Researcher: The surface this minibinder covers is a stretch of beta strands and neighbouring loops on VirB7, a putative type IV secretion lipoprotein from Enterobacterales.

The target sequence is: MRKTTVAALAALALAGCSMKPHTAVTPGDLLHHNFVLQSVDGDTAKSPAGGGLLNLEFGENLHVSGTMCNRFFGQGQLRDGVLTVKSLATTRKLCPDEQRNRWDRVIGTVLENGAEVTLNAQQLTLTGSGHTLIYTLRDWVY

The starting binder, 67 residues long, is: SLFDYIMTEEELKEFKEFLERFKEFLRRLKRSGKDPELFEFLLEIFYKLRDYYNYKNNKYYYKKENQ

Modelled complex:
């Protein structure tokens, strides 16, 4: 008795499902969002003493900014779901937390070589150069 | 040009505090539901100001920590 309504919703779902599942992330999906690090290669990020989030954010023209131990930033390019930041700029300090020092190198390698980006609900995943970084969406205003 | 001026740490702190207040105003405006077109307009302004803040803040710390 409700097949007509279900069929209309199913047709919309089939149109989305019959195309490529998990369509490539676009610059618009990232623009002005902020993401907070959840884990690197299965190692859970902990909030650093004294505040500060380990974040990754995107601005106009896909400018990329973020922090592990150091700040990193540069001009991003996104092509077919692959994010690349050539000539990534970083600050140059050492943190007492050796894990964050290692993660500076991880994010640098991943972004300069190119990372596959997926966004599922509130989870952003970067995969590349043998690493997997998981971030959780934490927008500025919402 | 905006690129030639390096903001001081005090100016960056004041700008960050301004952005926090602006963010809180936007959150209240969004929750009220009263003027969604104004909200969207001001939200775009907030994003441009945050982009500018990040540019200047990154330049400041890059110069400070790479001397």
């Amino acid at each position: 008795m409700r097949k007509t309504t279900v069929a209309a919703l199913a047709a919309l779902a089939l149109a989305g499902c019959s195309m490529k599942p998990h369509t490539a992330v676009t610059p618009g999906d990232l623009l002005h969002h902020n993401f907070v690090l959840q884990s690197v290669d299965g190692d859970t990020a902990k909030s650093p003493a004294g505040g500060g989030l380990l974040n990754l954010e995107f601005g106009e023209n896909l400018h990329v900014s973020g922090t592990m131990c150091n700040r990193f930033f540069g001009q991003g390019q996104l092509r077919d779901g692959v994010l690349t930041v050539k000539s990534l700029a970083t600050t140059r300090k050492l943190c007492p937390d050796e894990q964050r020092n290692r993660w500076d190198r991880v994010i640098g390698t991943v972004l300069e070589n190119g990372a596959e980006v997926t966004l599922n609900a509130q989870q952003l995943t970067l995969t590349g150069s043998g690493h997997t970084l998981i971030y959780t969406l934490r927008d500025w205003v919402y | 040009s905006l690129f030639d001026y390096i903001m001081t740490e005090e100016e960056l702190k004041e700008f960050k505090e301004f952005l926090e207040r602006f963010k809180e105003f936007l959150r209240r405006l969004k929750r009220s539901g009263k003027d969604p077109e104004l909200f969207e307009f001001l939200l775009e302004i907030f994003y441009k100001l945050r982009d500018y803040y990040n540019y200047k803040n990154n330049k400041y710390y890059y110069k400070k920590e790479n001397q």

Modeller: Binder helix 2 runs across the strands, while both helices meet the target's loop residues Trp140, Val141 and Tyr142. Every complex here is modelled, so structures and binding outcomes alike are predictions, not measurements.

Researcher: What does p.Phe46Ile do in helix 2?

Modeller: The mutant is predicted to bind about as tightly as the start, so Phe46 stays. The ring lies against target Trp140 and Val141, whereas isoleucine reaches only Trp140. Binder Tyr47 now touches both, which may compensate.

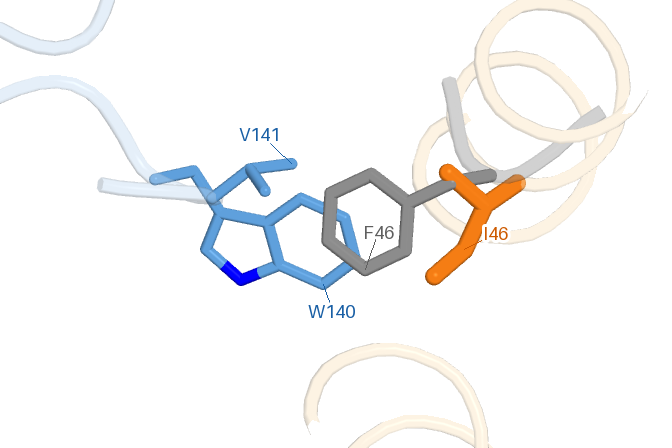
Mutation p.Phe46Ile is shown beside target Trp140 and Val141, with the old side chain gray, the new one orange and target residues blue. Each close-up shows one of several predicted models, with close polar atoms joined by dashes; the description keeps to bonds found in a majority of the models.

Researcher: And p.Arg50Phe, one turn along?

Modeller: Weaker binding is predicted, and Arg50 is retained. Arginine forms a salt bridge with target Glu57 and rests against Trp140. Phenylalanine cannot pair with that charge, a plausible cause, though the mutant's placement is too uncertain to describe its contacts.

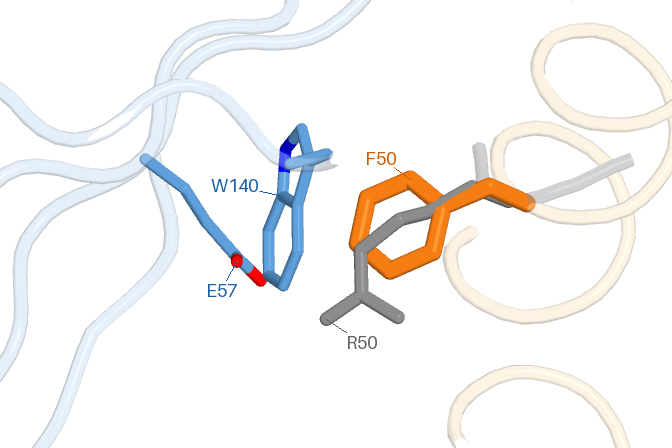
Mutation p.Arg50Phe is shown with target Glu57 and Trp140.

Researcher: How does p.Leu43Phe fare?

Modeller: It is predicted to bind more weakly and is set aside. Leu43, in helix 2, sits against target Val141 and Tyr142. A bulkier ring may fit poorly there, but no reliable pose is available to show it.

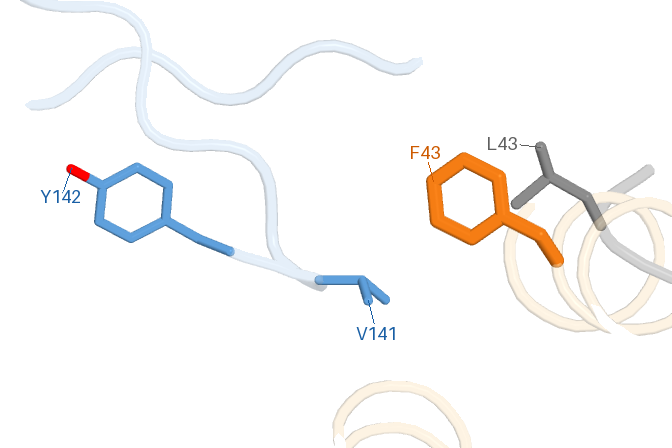
Mutation p.Leu43Phe is shown with target Val141 and Tyr142.

Researcher: What about p.Tyr47Glu, in the same helix?

Modeller: This mutant is predicted to bind far more weakly, so the start still leads. Tyr47 leans on target His32. Glutamate replaces that aromatic surface with a charge that may be costly to bury, although its position cannot be modelled with confidence.

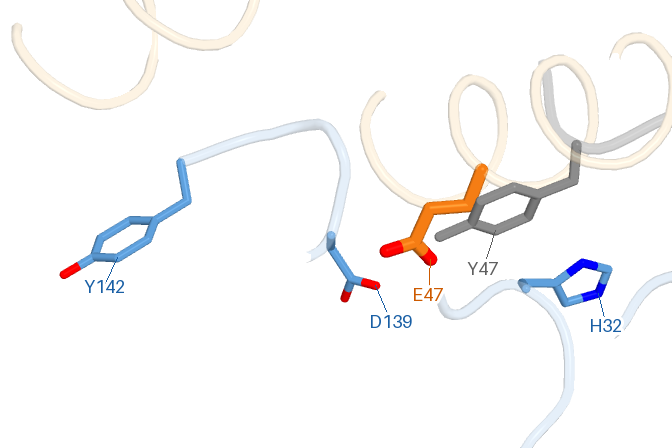
Mutation p.Tyr47Glu is shown with target His32, Asp139 and Tyr142.

Researcher: Over in helix 1, what comes of p.Leu26Phe?

Modeller: Predicted binding is essentially unchanged, and leucine stays. Either hydrophobic side chain meets target Val141. With the ring present, binder Arg27 and Phe39 lose touch with that valine, so extra bulk seems to offer no net gain.

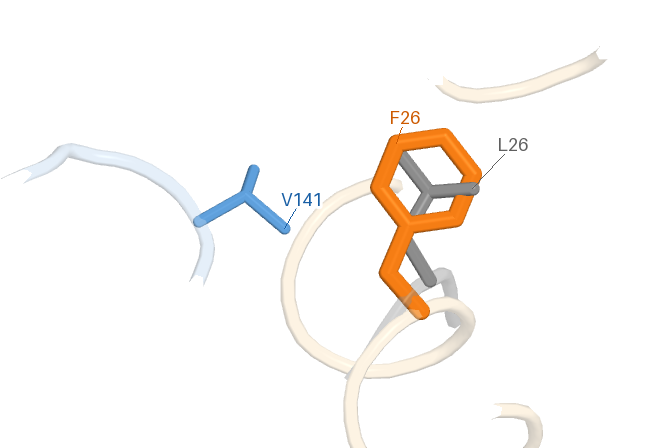
Mutation p.Leu26Phe is shown with target Val141.

Researcher: What happens with p.Asn57Trp in helix 2?

Modeller: It is predicted to bind far more tightly and becomes the best design so far. Asparagine only grazes target Arg71, while tryptophan lies against it, plausibly because a broad aromatic face suits arginine's flat, positive group. Binder Asn54 also gains a hydrogen bond to Arg71, and binder Tyr61 reaches target Phe73.

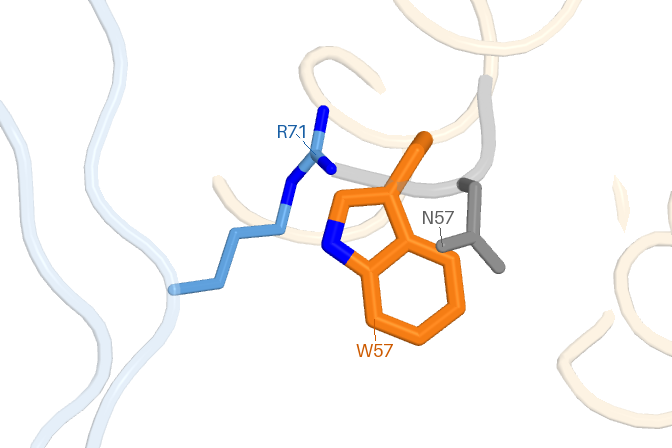
Mutation p.Asn57Trp is shown with target Arg71.

Researcher: From that design, what does p.Trp57Asp give?

Modeller: Binding is expected to be weaker, so Trp57 is kept. Aspartate forms a salt bridge with target Arg71, but the ring's packing disappears, as does binder Asn54's hydrogen bond to that arginine. Pairing the charge apparently does not repay those losses.

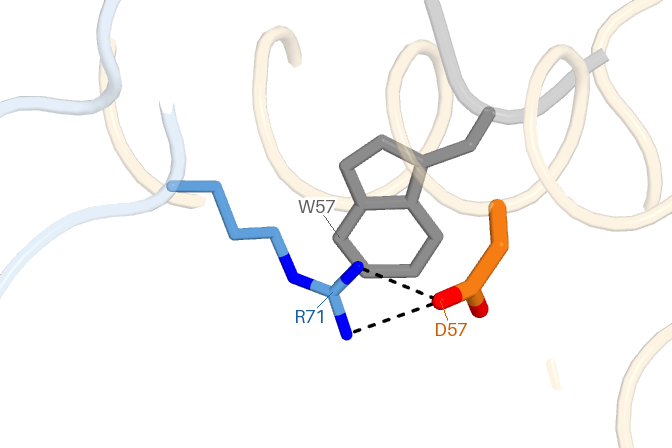
Mutation p.Trp57Asp is shown with target Arg71.

Researcher: And p.Arg31Lys in helix 1?

Modeller: Predicted binding stays about level, and the mutation is not adopted. Neither side chain makes lasting contact with the target, and the positive charge is conserved.

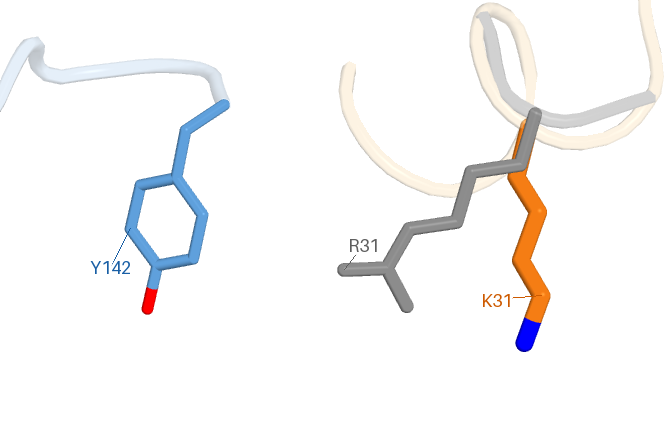
Mutation p.Arg31Lys is shown with target Tyr142.

Researcher: What is the effect of p.Asp51Ala?

Modeller: Far weaker binding is predicted, so Asp51 remains. From helix 2, it hydrogen bonds to target His32 and the backbone of Glu60, whereas alanine scarcely reaches either. Those bonds seem to outweigh any repulsion between the aspartate and Glu60's nearby negative side chain.

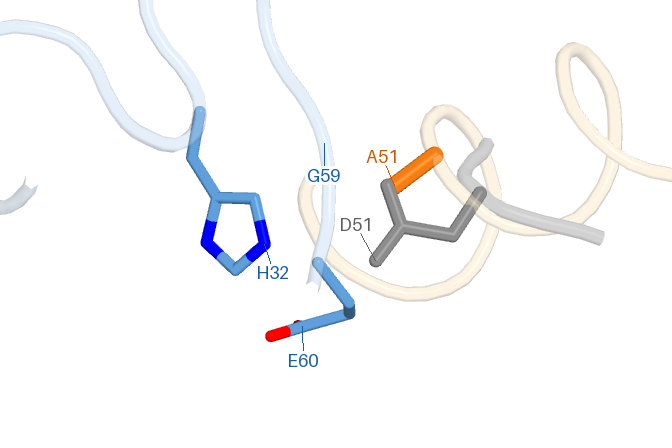
Mutation p.Asp51Ala is shown with target His32, Gly59 and Glu60.

Researcher: How about p.Lys23Ala in helix 1?

Modeller: The mutant is predicted to bind more tightly, so Ala23 joins Trp57 in the best design so far. Lysine rests on target Trp140, while alanine only brushes Trp140 and Val141, and binder Phe46 gains contact with Val141. Removing a long, charged side chain may let this hydrophobic patch settle together.

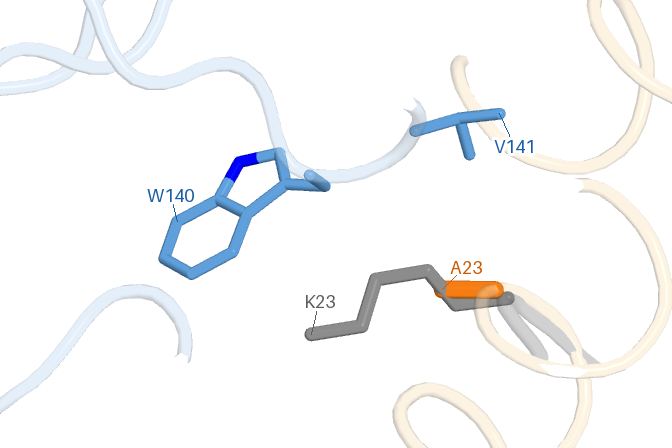
Mutation p.Lys23Ala is shown with target Trp140 and Val141.

Researcher: What does the helix 2 pair p.Tyr47Val + p.Asn54Tyr do?

Modeller: The double mutant is predicted to bind far more weakly, and neither change is kept. Valine, like Tyr47, touches target His32. Asn54's hydrogen bonds to target Glu57 and Arg71 give way to a tyrosine that lies against Glu57 and hydrogen bonds to target Trp140. Losing the original bonds may matter, but the two mutations' effects cannot be separated.

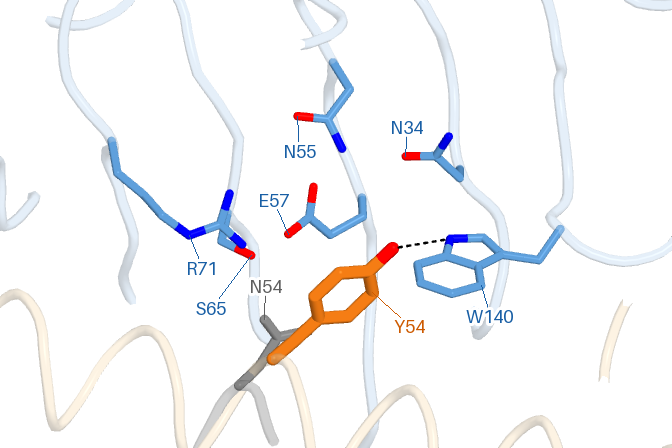
Mutation p.Asn54Tyr is shown with target residues including Glu57, Arg71 and Trp140.

Researcher: And p.Trp57Asn + p.Asn58Phe, further along that helix?

Modeller: Much tighter binding is predicted, making this the best design so far, with Ala23 retained. Position 57 gives up tryptophan's contacts with target Arg71, Phe73 and Thr91, and now just skims Arg71. Asn58 hydrogen bonds to Arg71 and touches Phe73, whereas Phe58 nestles among target Arg71, Phe72, Phe73, Ala89 and Thr90. Binder Tyr55, Tyr62 and Glu65 gain contacts too. A ring may fit this patch better from 58 than from 57, though the outcome belongs to the pair.

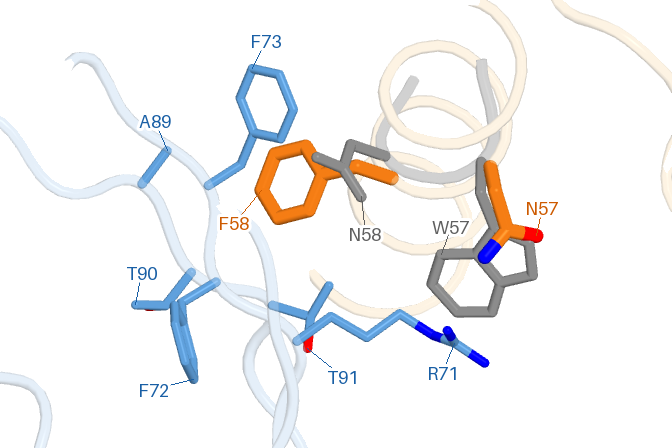
Mutations p.Trp57Asn + p.Asn58Phe are shown with target Arg71, Phe72, Phe73, Ala89, Thr90 and Thr91, the old binder overlaid on the new pose.

Researcher: On that background, what about p.Phe46Asp?

Modeller: It is predicted to bind more weakly, so Phe46 stays. The ring covers target Trp140 and Val141, but aspartate hardly reaches Val141, and binder Leu19 and Ala23 lose contact with Trp140. Since isoleucine is tolerated in the starting design, hydrophobic character probably matters more here than aromaticity.

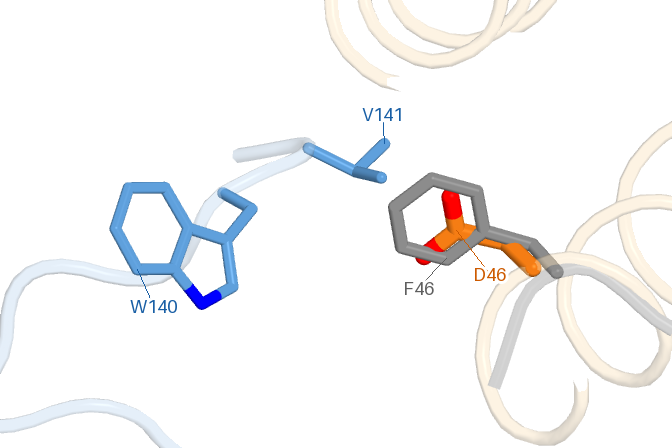
Mutation p.Phe46Asp is shown with target Trp140 and Val141.

Researcher: What follows from p.Leu26Arg?

Modeller: The prediction is far weaker binding, and Leu26 is retained. Leucine sits against target Val141, which arginine only grazes, and binder Arg27 loses its hydrogen bond to the backbone of target Trp140. With phenylalanine tolerated earlier, charge at a nonpolar contact is a likelier problem than size.

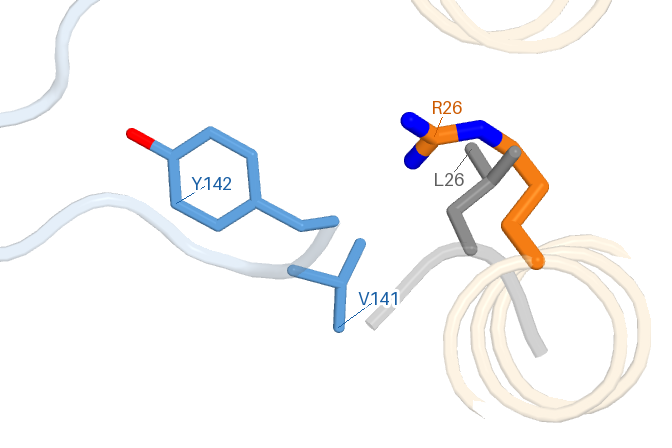
Mutation p.Leu26Arg is shown with target Val141 and Tyr142.

Researcher: How does p.Lys56Tyr compare?

Modeller: No real difference in binding is predicted, so lysine stays. Although this position is in helix 2, neither side chain steadily engages the target.

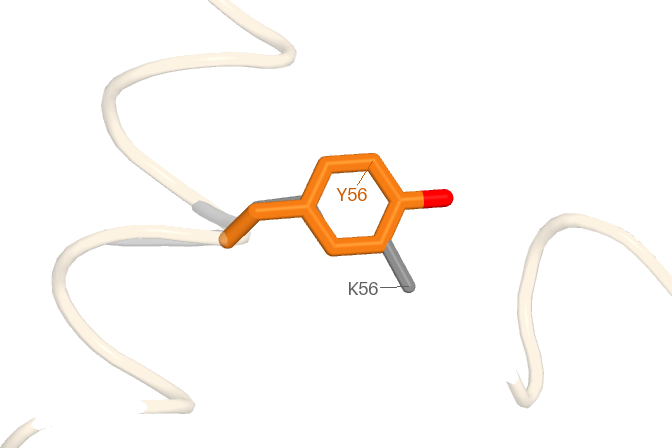
Mutation p.Lys56Tyr is shown with no target residue near enough to draw.

Researcher: And p.Asn54Asp?

Modeller: This mutant is predicted to bind far more weakly and is not carried forward. Asn54 hydrogen bonds to target Glu57. Aspartate has nearly the same shape but lacks the amide donor and puts a negative charge beside that glutamate, probably turning attraction into repulsion.

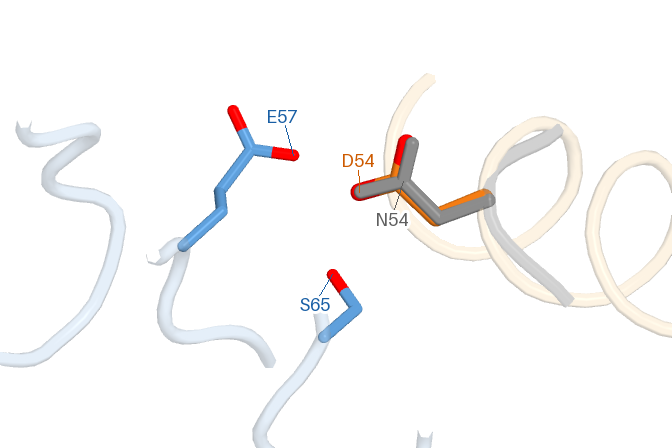
Mutation p.Asn54Asp is shown with target Glu57 and Ser65.

Researcher: Which design ranks highest overall?

Modeller: The one carrying p.Lys23Ala + p.Asn58Phe, with position 57 back at its starting asparagine. It is predicted to bind far more tightly than the start, and its interface is modelled with confidence.

Its sequence is: SLFDYIMTEEELKEFKEFLERFAEFLRRLKRSGKDPELFEFLLEIFYKLRDYYNYKNFKYYYKKENQ

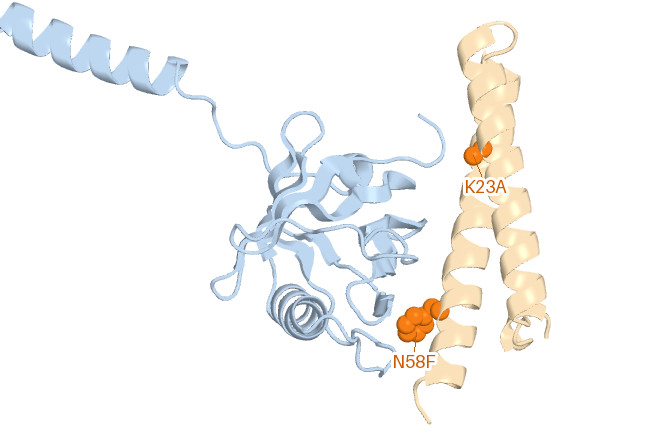
The whole final complex is shown with the target pale blue, the binder pale orange and the side chains from p.Lys23Ala + p.Asn58Phe as orange spheres.

Researcher: So what does this target want from a binder?

Modeller: Around target Trp140 and Val141, the predictions favor hydrophobic side chains at binder positions 26 and 46, leucine at 43 and a small alanine at 23. Across the strands, they favor binder Tyr47 against target His32, plus matched polar partners: binder Arg50 and Asn54 for target Glu57, and binder Asp51 for the backbone of target Glu60. Beside target Arg71 and Phe73, they favor an aromatic ring, best supplied here by binder Phe58 together with Asn57.

On the binder, they argue against arginine at 26, acidic side chains at 46, 47 or 54, phenylalanine at 43, and removing the polar groups at 50 or 51.